# Reshaping a minibinder against a bleomycin resistance protein

The target is a bleomycin resistance protein from Hymenobacter. Its modelled binding site spans one side of a helix and the neighbouring strands and loops.

Target sequence: MVTPIFRIFDYQKACEFYVEWLGFHIDWEERPAQGPLYMQVSRGDIVLHLTGHHGDSCPGSKVMAEINGLLAYHHLLTQKDYPFMRPNLKKTNWSDKVMQAEVIDPFGNRVVFVEACG

Starting binder, a helical miniprotein of 75 residues: GNFGGYSESDYYNNVVDVAAELEGFEEMSVSKALDIYDRMAERMEKEGLFEKMKKLSFKEQRALLREVMEEVLAD

Modelled complex:
Amino acid sequence: MVTPIFRIFDYQKACEFYVEWLGFHIDWEERPAQGPLYMQVSRGDIVLHLTGHHGDSCPGSKVMAEINGLLAYHHLLTQKDYPFMRPNLKKTNWSDKVMQAEVIDPFGNRVVFVEACG
Amino acid sequence: GNFGGYSESDYYNNVVDVAAELEGFEEMSVSKALDIYDRMAERMEKEGLFEKMKKLSFKEQRALLREVMEEVLAD
Repeated sequence: MVTPIFRIFDYQKACEFYVEWLGFHIDWEERPAQGPLYMQVSRGDIVLHLTGHHGDSCPGSKVMAEINGLLAYHHLLTQKDYPFMRPNLKKTNWSDKVMQAEVIDPFGNRVVFVEACG
Repeated sequence: GNFGGYSESDYYNNVVDVAAELEGFEEMSVSKALDIYDRMAERMEKEGLFEKMKKLSFKEQRALLREVMEEVLAD
């Protein structure tokens, strides 16, 4: 099990993207009165940490996440009111047996959702 | 696939939107989806329909894809 750590810069924008659009759940958060936020979000088997700490992660990280039900999920995302990005559904560059949909958060981090045949 | 110069990404995105109208879409596997995509693309290439798609509006593209999908599924 690997838990990616993404650098974020705005709590509200992160929630709009990960929770409201992507349908992730906030499992827990640390929002101290002083200092940067740190939180865990999850959806199914995908678990991410989102950090406001400068030294925890570089901005613009990219991860690949295997899921089931990619087509239904992609369709769900395209039906929601998040008007600035439509995830492209396509075959991956390394296999014509694997499909992907990539999303890019407001901070430049990317999640590539993938599902293989069979 | 060549797609006759039509955007591959647009093809997959538009086809999945049409497939969402099918009964059982929520449980559709990538394996089933790729079979549909490949069979539709083969027919569309053979019949020159990708060239036609480039000249159509989004609504017209969806209608054409729906017709081709229905033909493929009837096989």

All structures and binding changes here are computed, not measured. Each round makes replacements in the working design, the best binder so far, and they carry forward only if predicted binding improves.

## Round 1: V16M and E26K

Predicted binding deteriorates versus the starting design. These replacements sit in the binder's first helix and the following loop. Neither design docks reliably, so contacts cannot explain the decline.

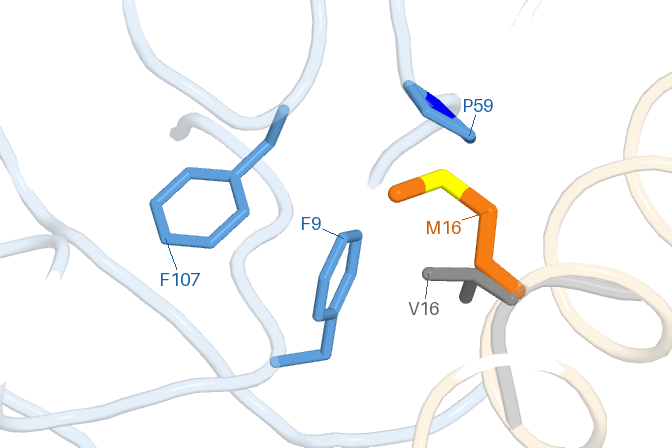
V16M near target F9, P59 and F107, with the old binder laid onto the new pose, the old side chain gray, the new one orange and target residues blue. In every panel, a dashed line is a polar contact in that particular model; the text follows the consensus of the predictions, so the two can differ.

## Round 2: L34W

L34W is expected to weaken binding. It puts a much bulkier side chain on the binder's second helix, and the complex remains too uncertain to interpret. Leucine stays.

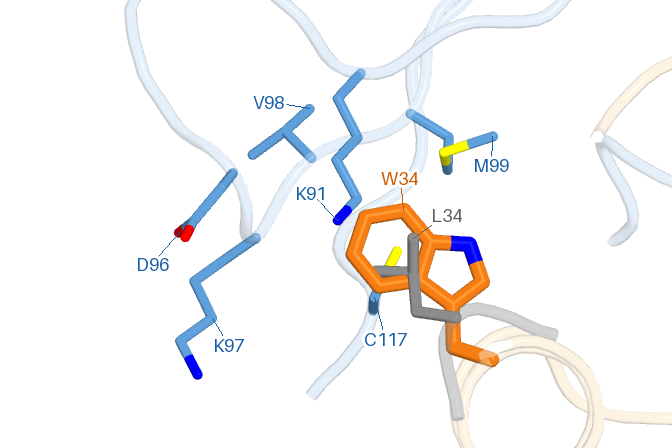
L34W with target K91, K97, M99 and C117.

## Round 3: L34F

With L34F, predicted affinity stays about where it was. Phenylalanine seems better tolerated than the larger tryptophan, but the binder still finds no clear placement.

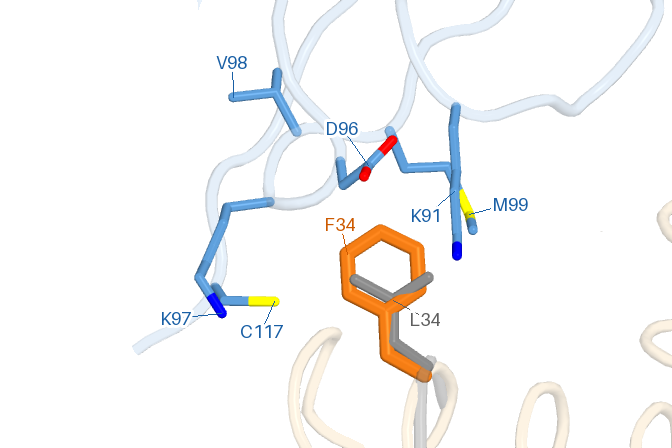
L34F with target K91, K97, M99 and C117.

## Round 4: Y37M

Carrying Y37M, the binder improves in modelled binding. It now takes a definite position, with this second-helix methionine resting against the target's M99. A flexible nonpolar chain may fit easily here, though the earlier tyrosine offers no reliable contacts for comparison. Y37M enters the working design.

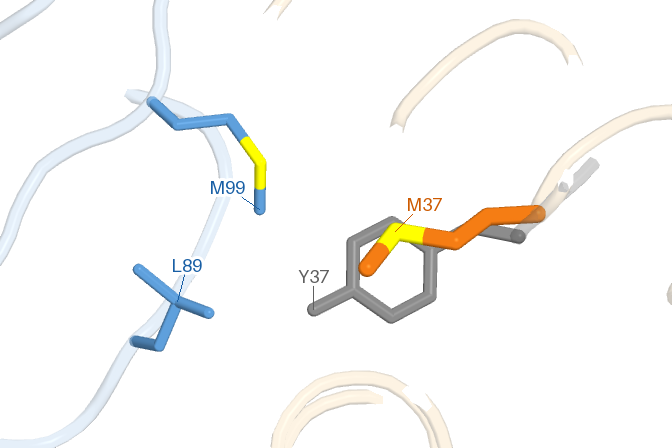
Y37M with target L89 and M99.

## Round 5: E26W

E26W is a predicted loser for binding. The loop glutamate only grazes the target's A72, and with tryptophan the docking becomes uncertain. A large hydrophobic ring may be ill suited to the rim of the interface.

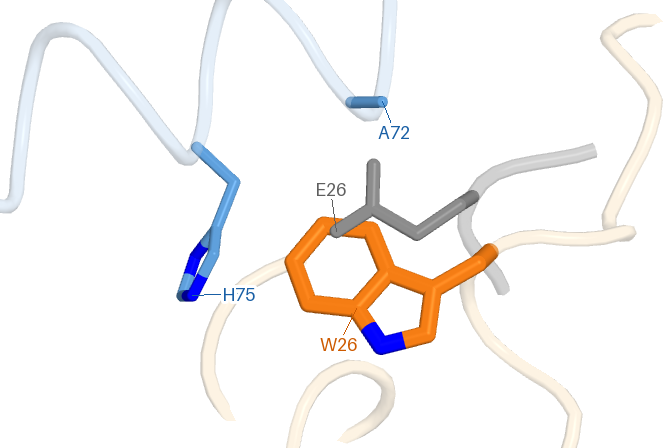
E26W with target A72 and H75.

## Round 6: S9D

The S9D variant is predicted to bind about equally well. In the first helix, serine hydrogen-bonds to the target's N88, whereas aspartate just brushes that residue, L89 and K90. The bond appears dispensable, but with no gain, serine stays.

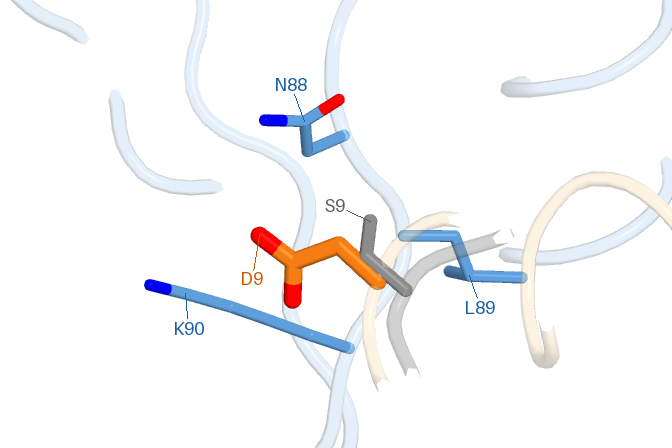
S9D with target N88, L89 and K90.

## Round 7: D38I

Computed binding deteriorates versus the working design. This second-helix aspartate forms a salt bridge with the target's K91. Isoleucine cannot pair with that positive charge, which may be why the binder loses its clear placement.

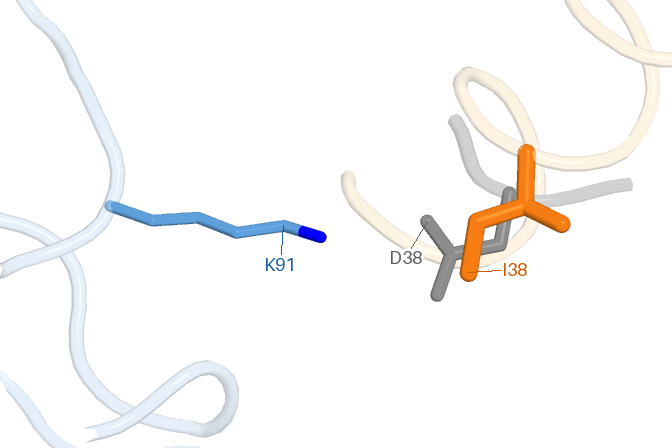
D38I with target K91.

## Round 8: L34P

L34P is expected to weaken binding greatly. Leucine lies against the target's K91, K97 and M99, while the proline variant has no dependable docking. Proline lacks the backbone hydrogen-bond donor a helix needs, so it probably distorts the second helix too.

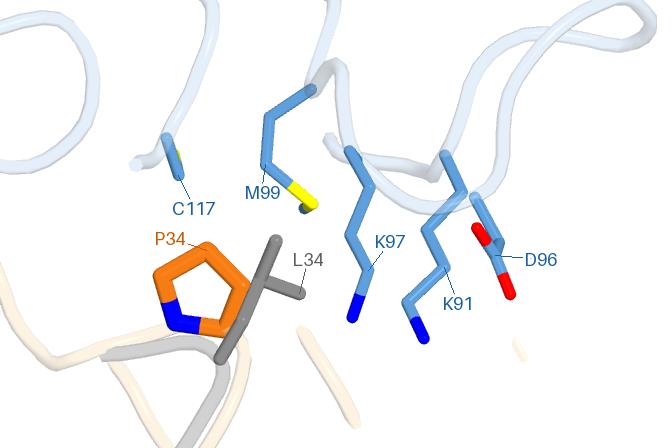
L34P with target K91, K97 and M99.

## Round 9: D17N

With D17N, modelled affinity hardly moves. This first-helix position trades a salt bridge with the target's R86 for a hydrogen bond to its H75, and binder N13 loses contacts with target R86 and L89. The changes may roughly cancel, and aspartate stays.

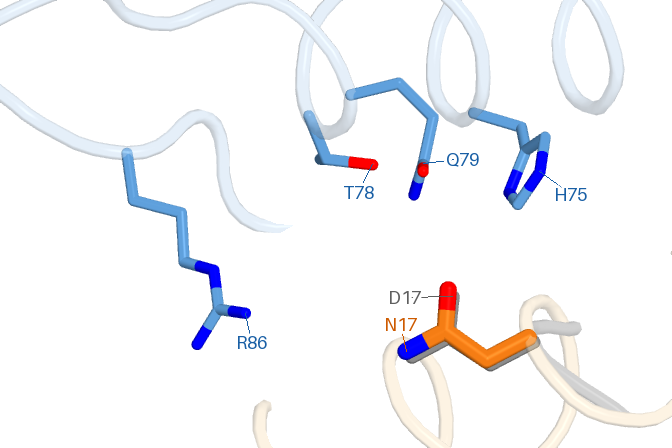
D17N with target H75, T78, Q79 and R86.

## Round 10: E26M and L34I

Carrying both, the binder is impaired in predicted binding. The glutamate's light touch on target A72 and the leucine's packing against target K91, K97 and M99 give way to an uncertain complex. Lost charge or isoleucine's branched shape could be responsible.

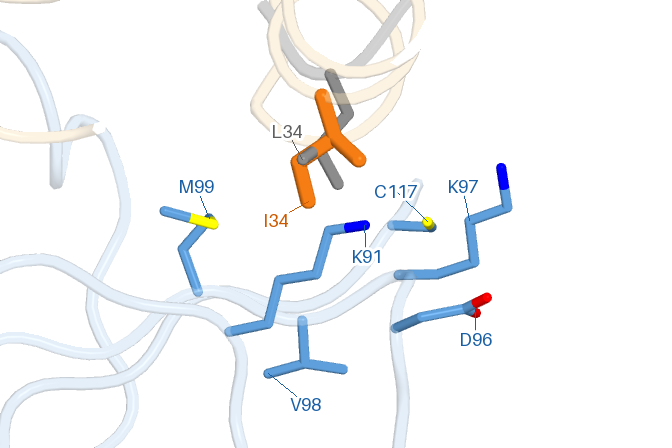
L34I with target K91, K97 and M99.

## Round 11: V16I

V16I comes out as a computed loss for binding. Valine nestles against the target's L71 and L89, and one extra carbon leaves the docking unresolved. Space here is probably tight.

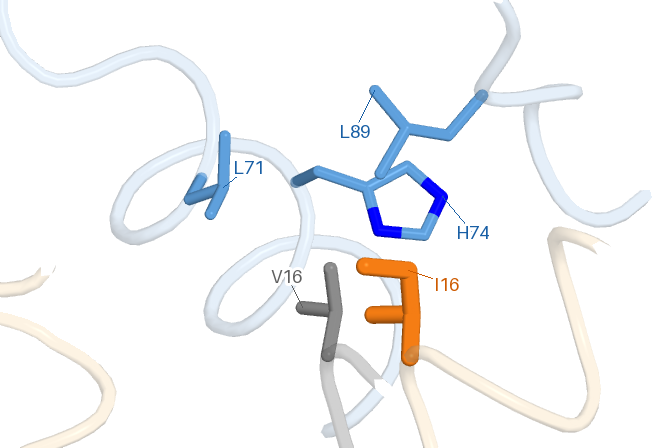
V16I with target L71, H74 and L89.

## Round 12: Y12W, A20I and E26I

This variant is predicted to bind worse. On the binder's first helix, Y12 meets target K90, K91 and M99, and A20 meets target H75; the loop's E26 skims target A72. The variant docks unreliably, perhaps through crowding, but no single replacement can be blamed.

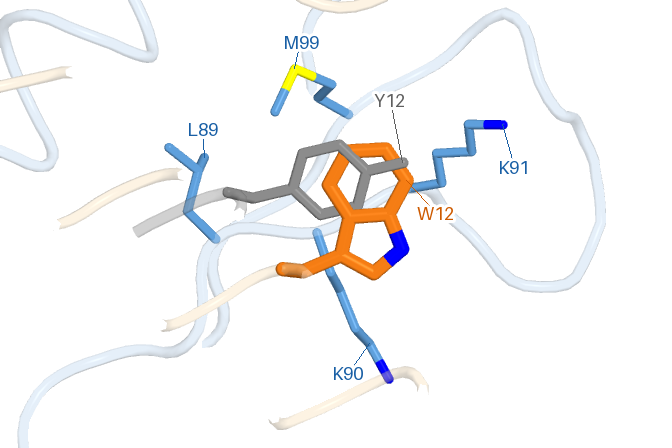
Y12W with target L89, K90, K91 and M99.

## Round 13: D17E

Predicted binding improves greatly over the working design. Aspartate's salt bridge to target R86 gives way to hydrogen bonds with target H75 and T78. Glutamate keeps the charge and reaches one carbon farther. Since asparagine also bonds to target H75 without benefit, the combination of reach and charge probably matters. D17E is kept.

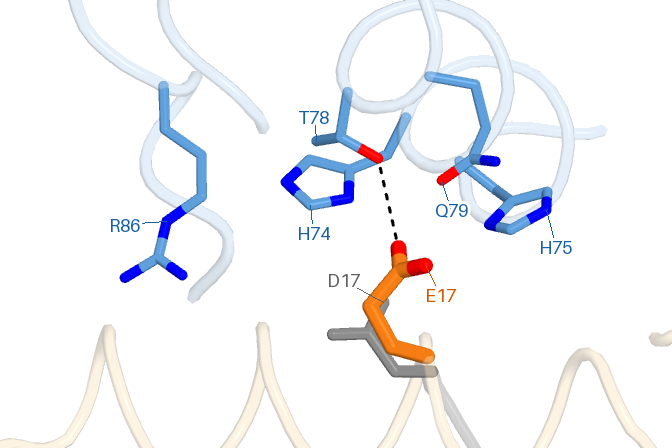
D17E with target H75, T78 and R86.

## Round 14: V16A and V30L

Together these are expected to strengthen binding. Alanine loosens valine's contact with target L71 and L89. On the second helix, leucine keeps the contacts with target M99, E115 and A116 and extends to L71 and C117.

Nearby contacts shift too: binder E8 gains target K90, and binder L34 exchanges target K91 for C117. Fuller hydrophobic packing at position 30 is a plausible cause, although neither replacement is tested alone. Both carry forward.

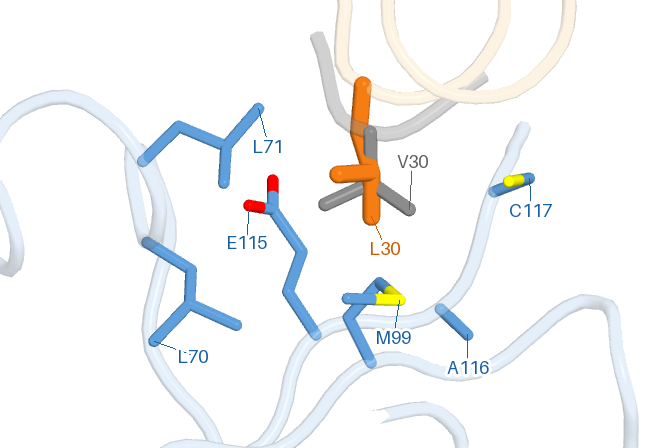
V30L with target L71, M99, E115, A116 and C117.

## Round 15: N13M

With N13M, predicted affinity falls. The first-helix asparagine hydrogen-bonds to the target's H74 and the backbone of its P87 and L89, while leaning on R86. Methionine makes only glancing contacts, and its side chain cannot supply those bonds, which likely explains the loss.

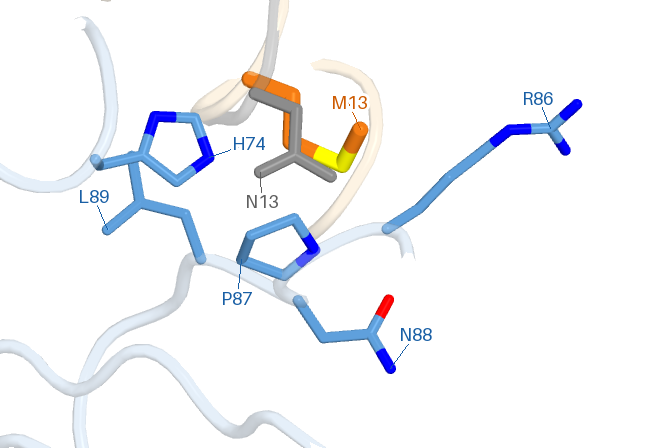
N13M with target H74, R86, P87 and L89.

## Round 16: A19L, M37Y and R62L

Carrying all three, the binder improves in computed binding. Its first-helix L19 lightly touches target L71, where alanine had no stable contact. Methionine at 37 now only grazes target L71, whereas the restored tyrosine rests on target M99. In the fourth helix, R62L removes a positive charge near target R86 without adding a lasting contact.

Better packing and less repulsion may both help, even as binder E17 loses its contacts with target H75 and T78. All three are kept, but their joint result does not show that tyrosine itself beats methionine.

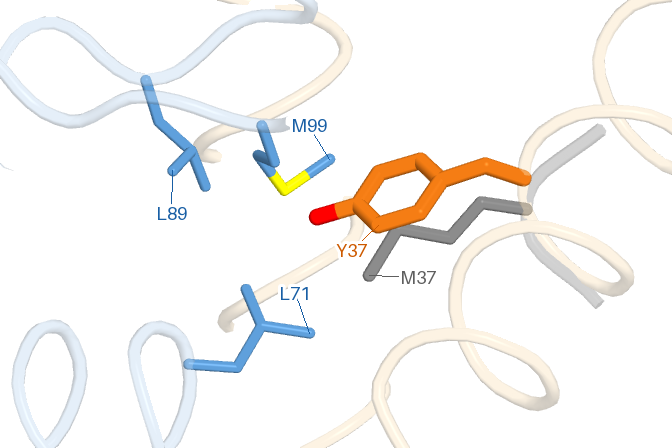
M37Y with target L71, L89 and M99.

## Round 17: D38S

D38S is a predicted loser for binding. The salt bridge to target K91 becomes a hydrogen bond, and a new bridge from binder D10 to target R86 apparently fails to compensate. As with D38I, this points to the value of negative charge here.

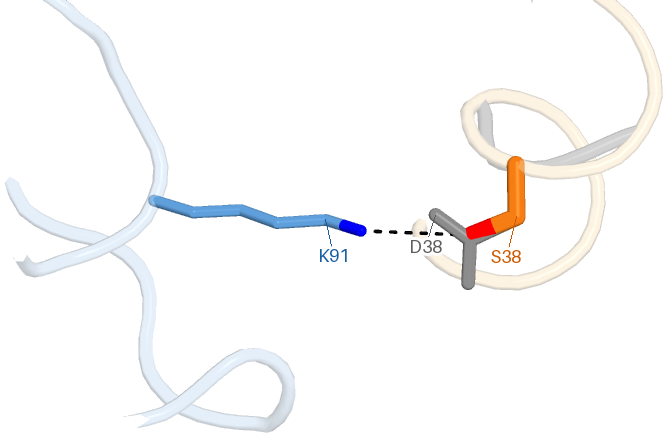
D38S with target K91.

## Round 18: Y12W, N13T and F25M

This variant is predicted to bind far worse. Tryptophan keeps tyrosine's partners, but threonine loses the hydrogen bonds to target H74 and P87. In the binder's loop, methionine retains phenylalanine's contacts with target L71 and A72 but not H75. Binder L30 and L34 also lose some packing, so several losses may add up.

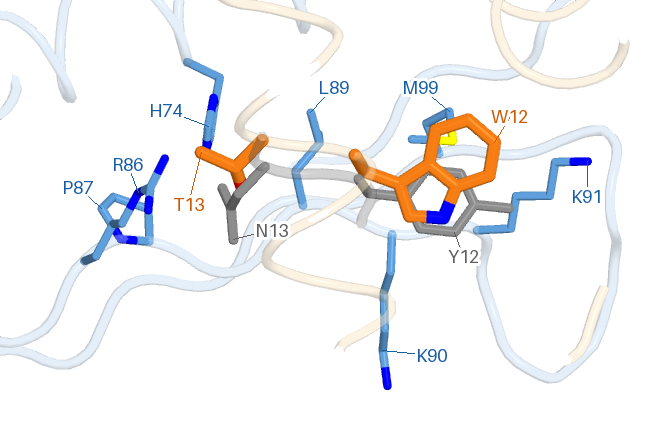
Y12W and N13T with target H74, R86, P87, L89, K90, K91 and M99.

## Round 19: Y12V and L30H

Modelled binding deteriorates sharply versus the working design. Tyrosine spans target L89, K90, K91 and M99, while valine reaches only L89. Histidine adds hydrogen bonds to the backbone of target K97 and E115 but gives up leucine's contact with L71. Binder S9 and N13 also lose their bonds to target N88 and H74, respectively. The new polar contacts seemingly cannot offset these losses.

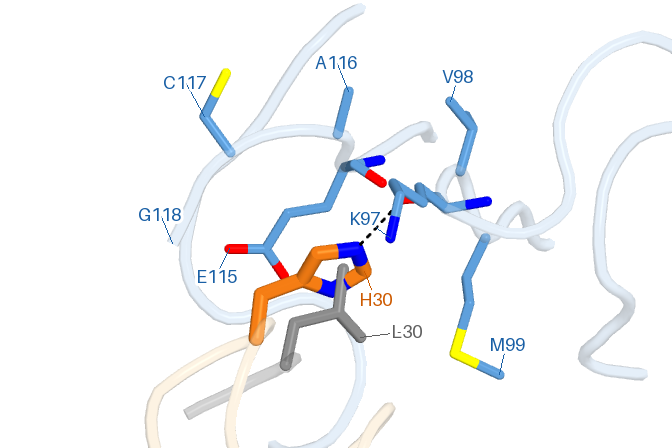
L30H with target K97, M99, E115, A116 and C117.

## The final design: V16A, D17E, A19L, V30L and R62L

The round 16 design ranks best overall, with a confidently modelled interface and far better predicted binding than the start. Position 37 is back to its original tyrosine.

Final sequence: GNFGGYSESDYYNNVAEVLAELEGFEEMSLSKALDIYDRMAERMEKEGLFEKMKKLSFKEQLALLREVMEEVLAD

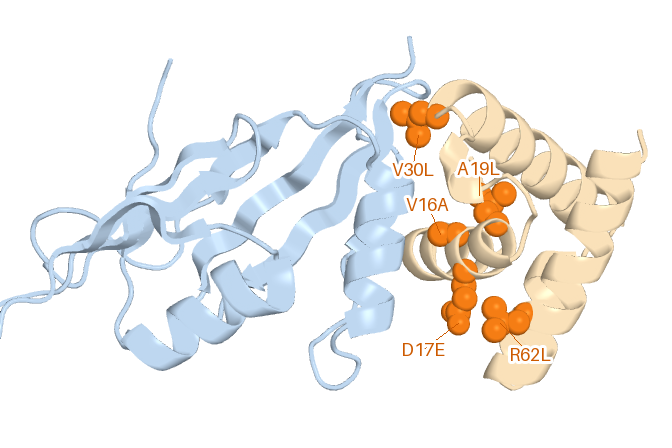
The final complex, with the target pale blue, the binder pale orange and side chains that differ from the start as orange spheres.

## What this target wants from a binder

The predictions favor broad nonpolar coverage around the target's L71, L89 and M99. The binder supplies it through aromatic rings at 12, 25 and 37 and leucines at 30 and 34; methionine also serves at 37 in an earlier setting.

They also favor specific polar partners: asparagine at binder position 13 for the target's H74 and nearby backbone, and a negative charge at 38 for target K91. Glutamate is the best residue tried at 17, though its hydrogen bonds do not persist in the final model.

The predictions argue against proline or tryptophan at binder position 34, side chains larger than valine at 16, and hydrophobic replacements at 26. A positive charge near the target's R86 may also be worth avoiding, though that evidence comes only from combined replacements.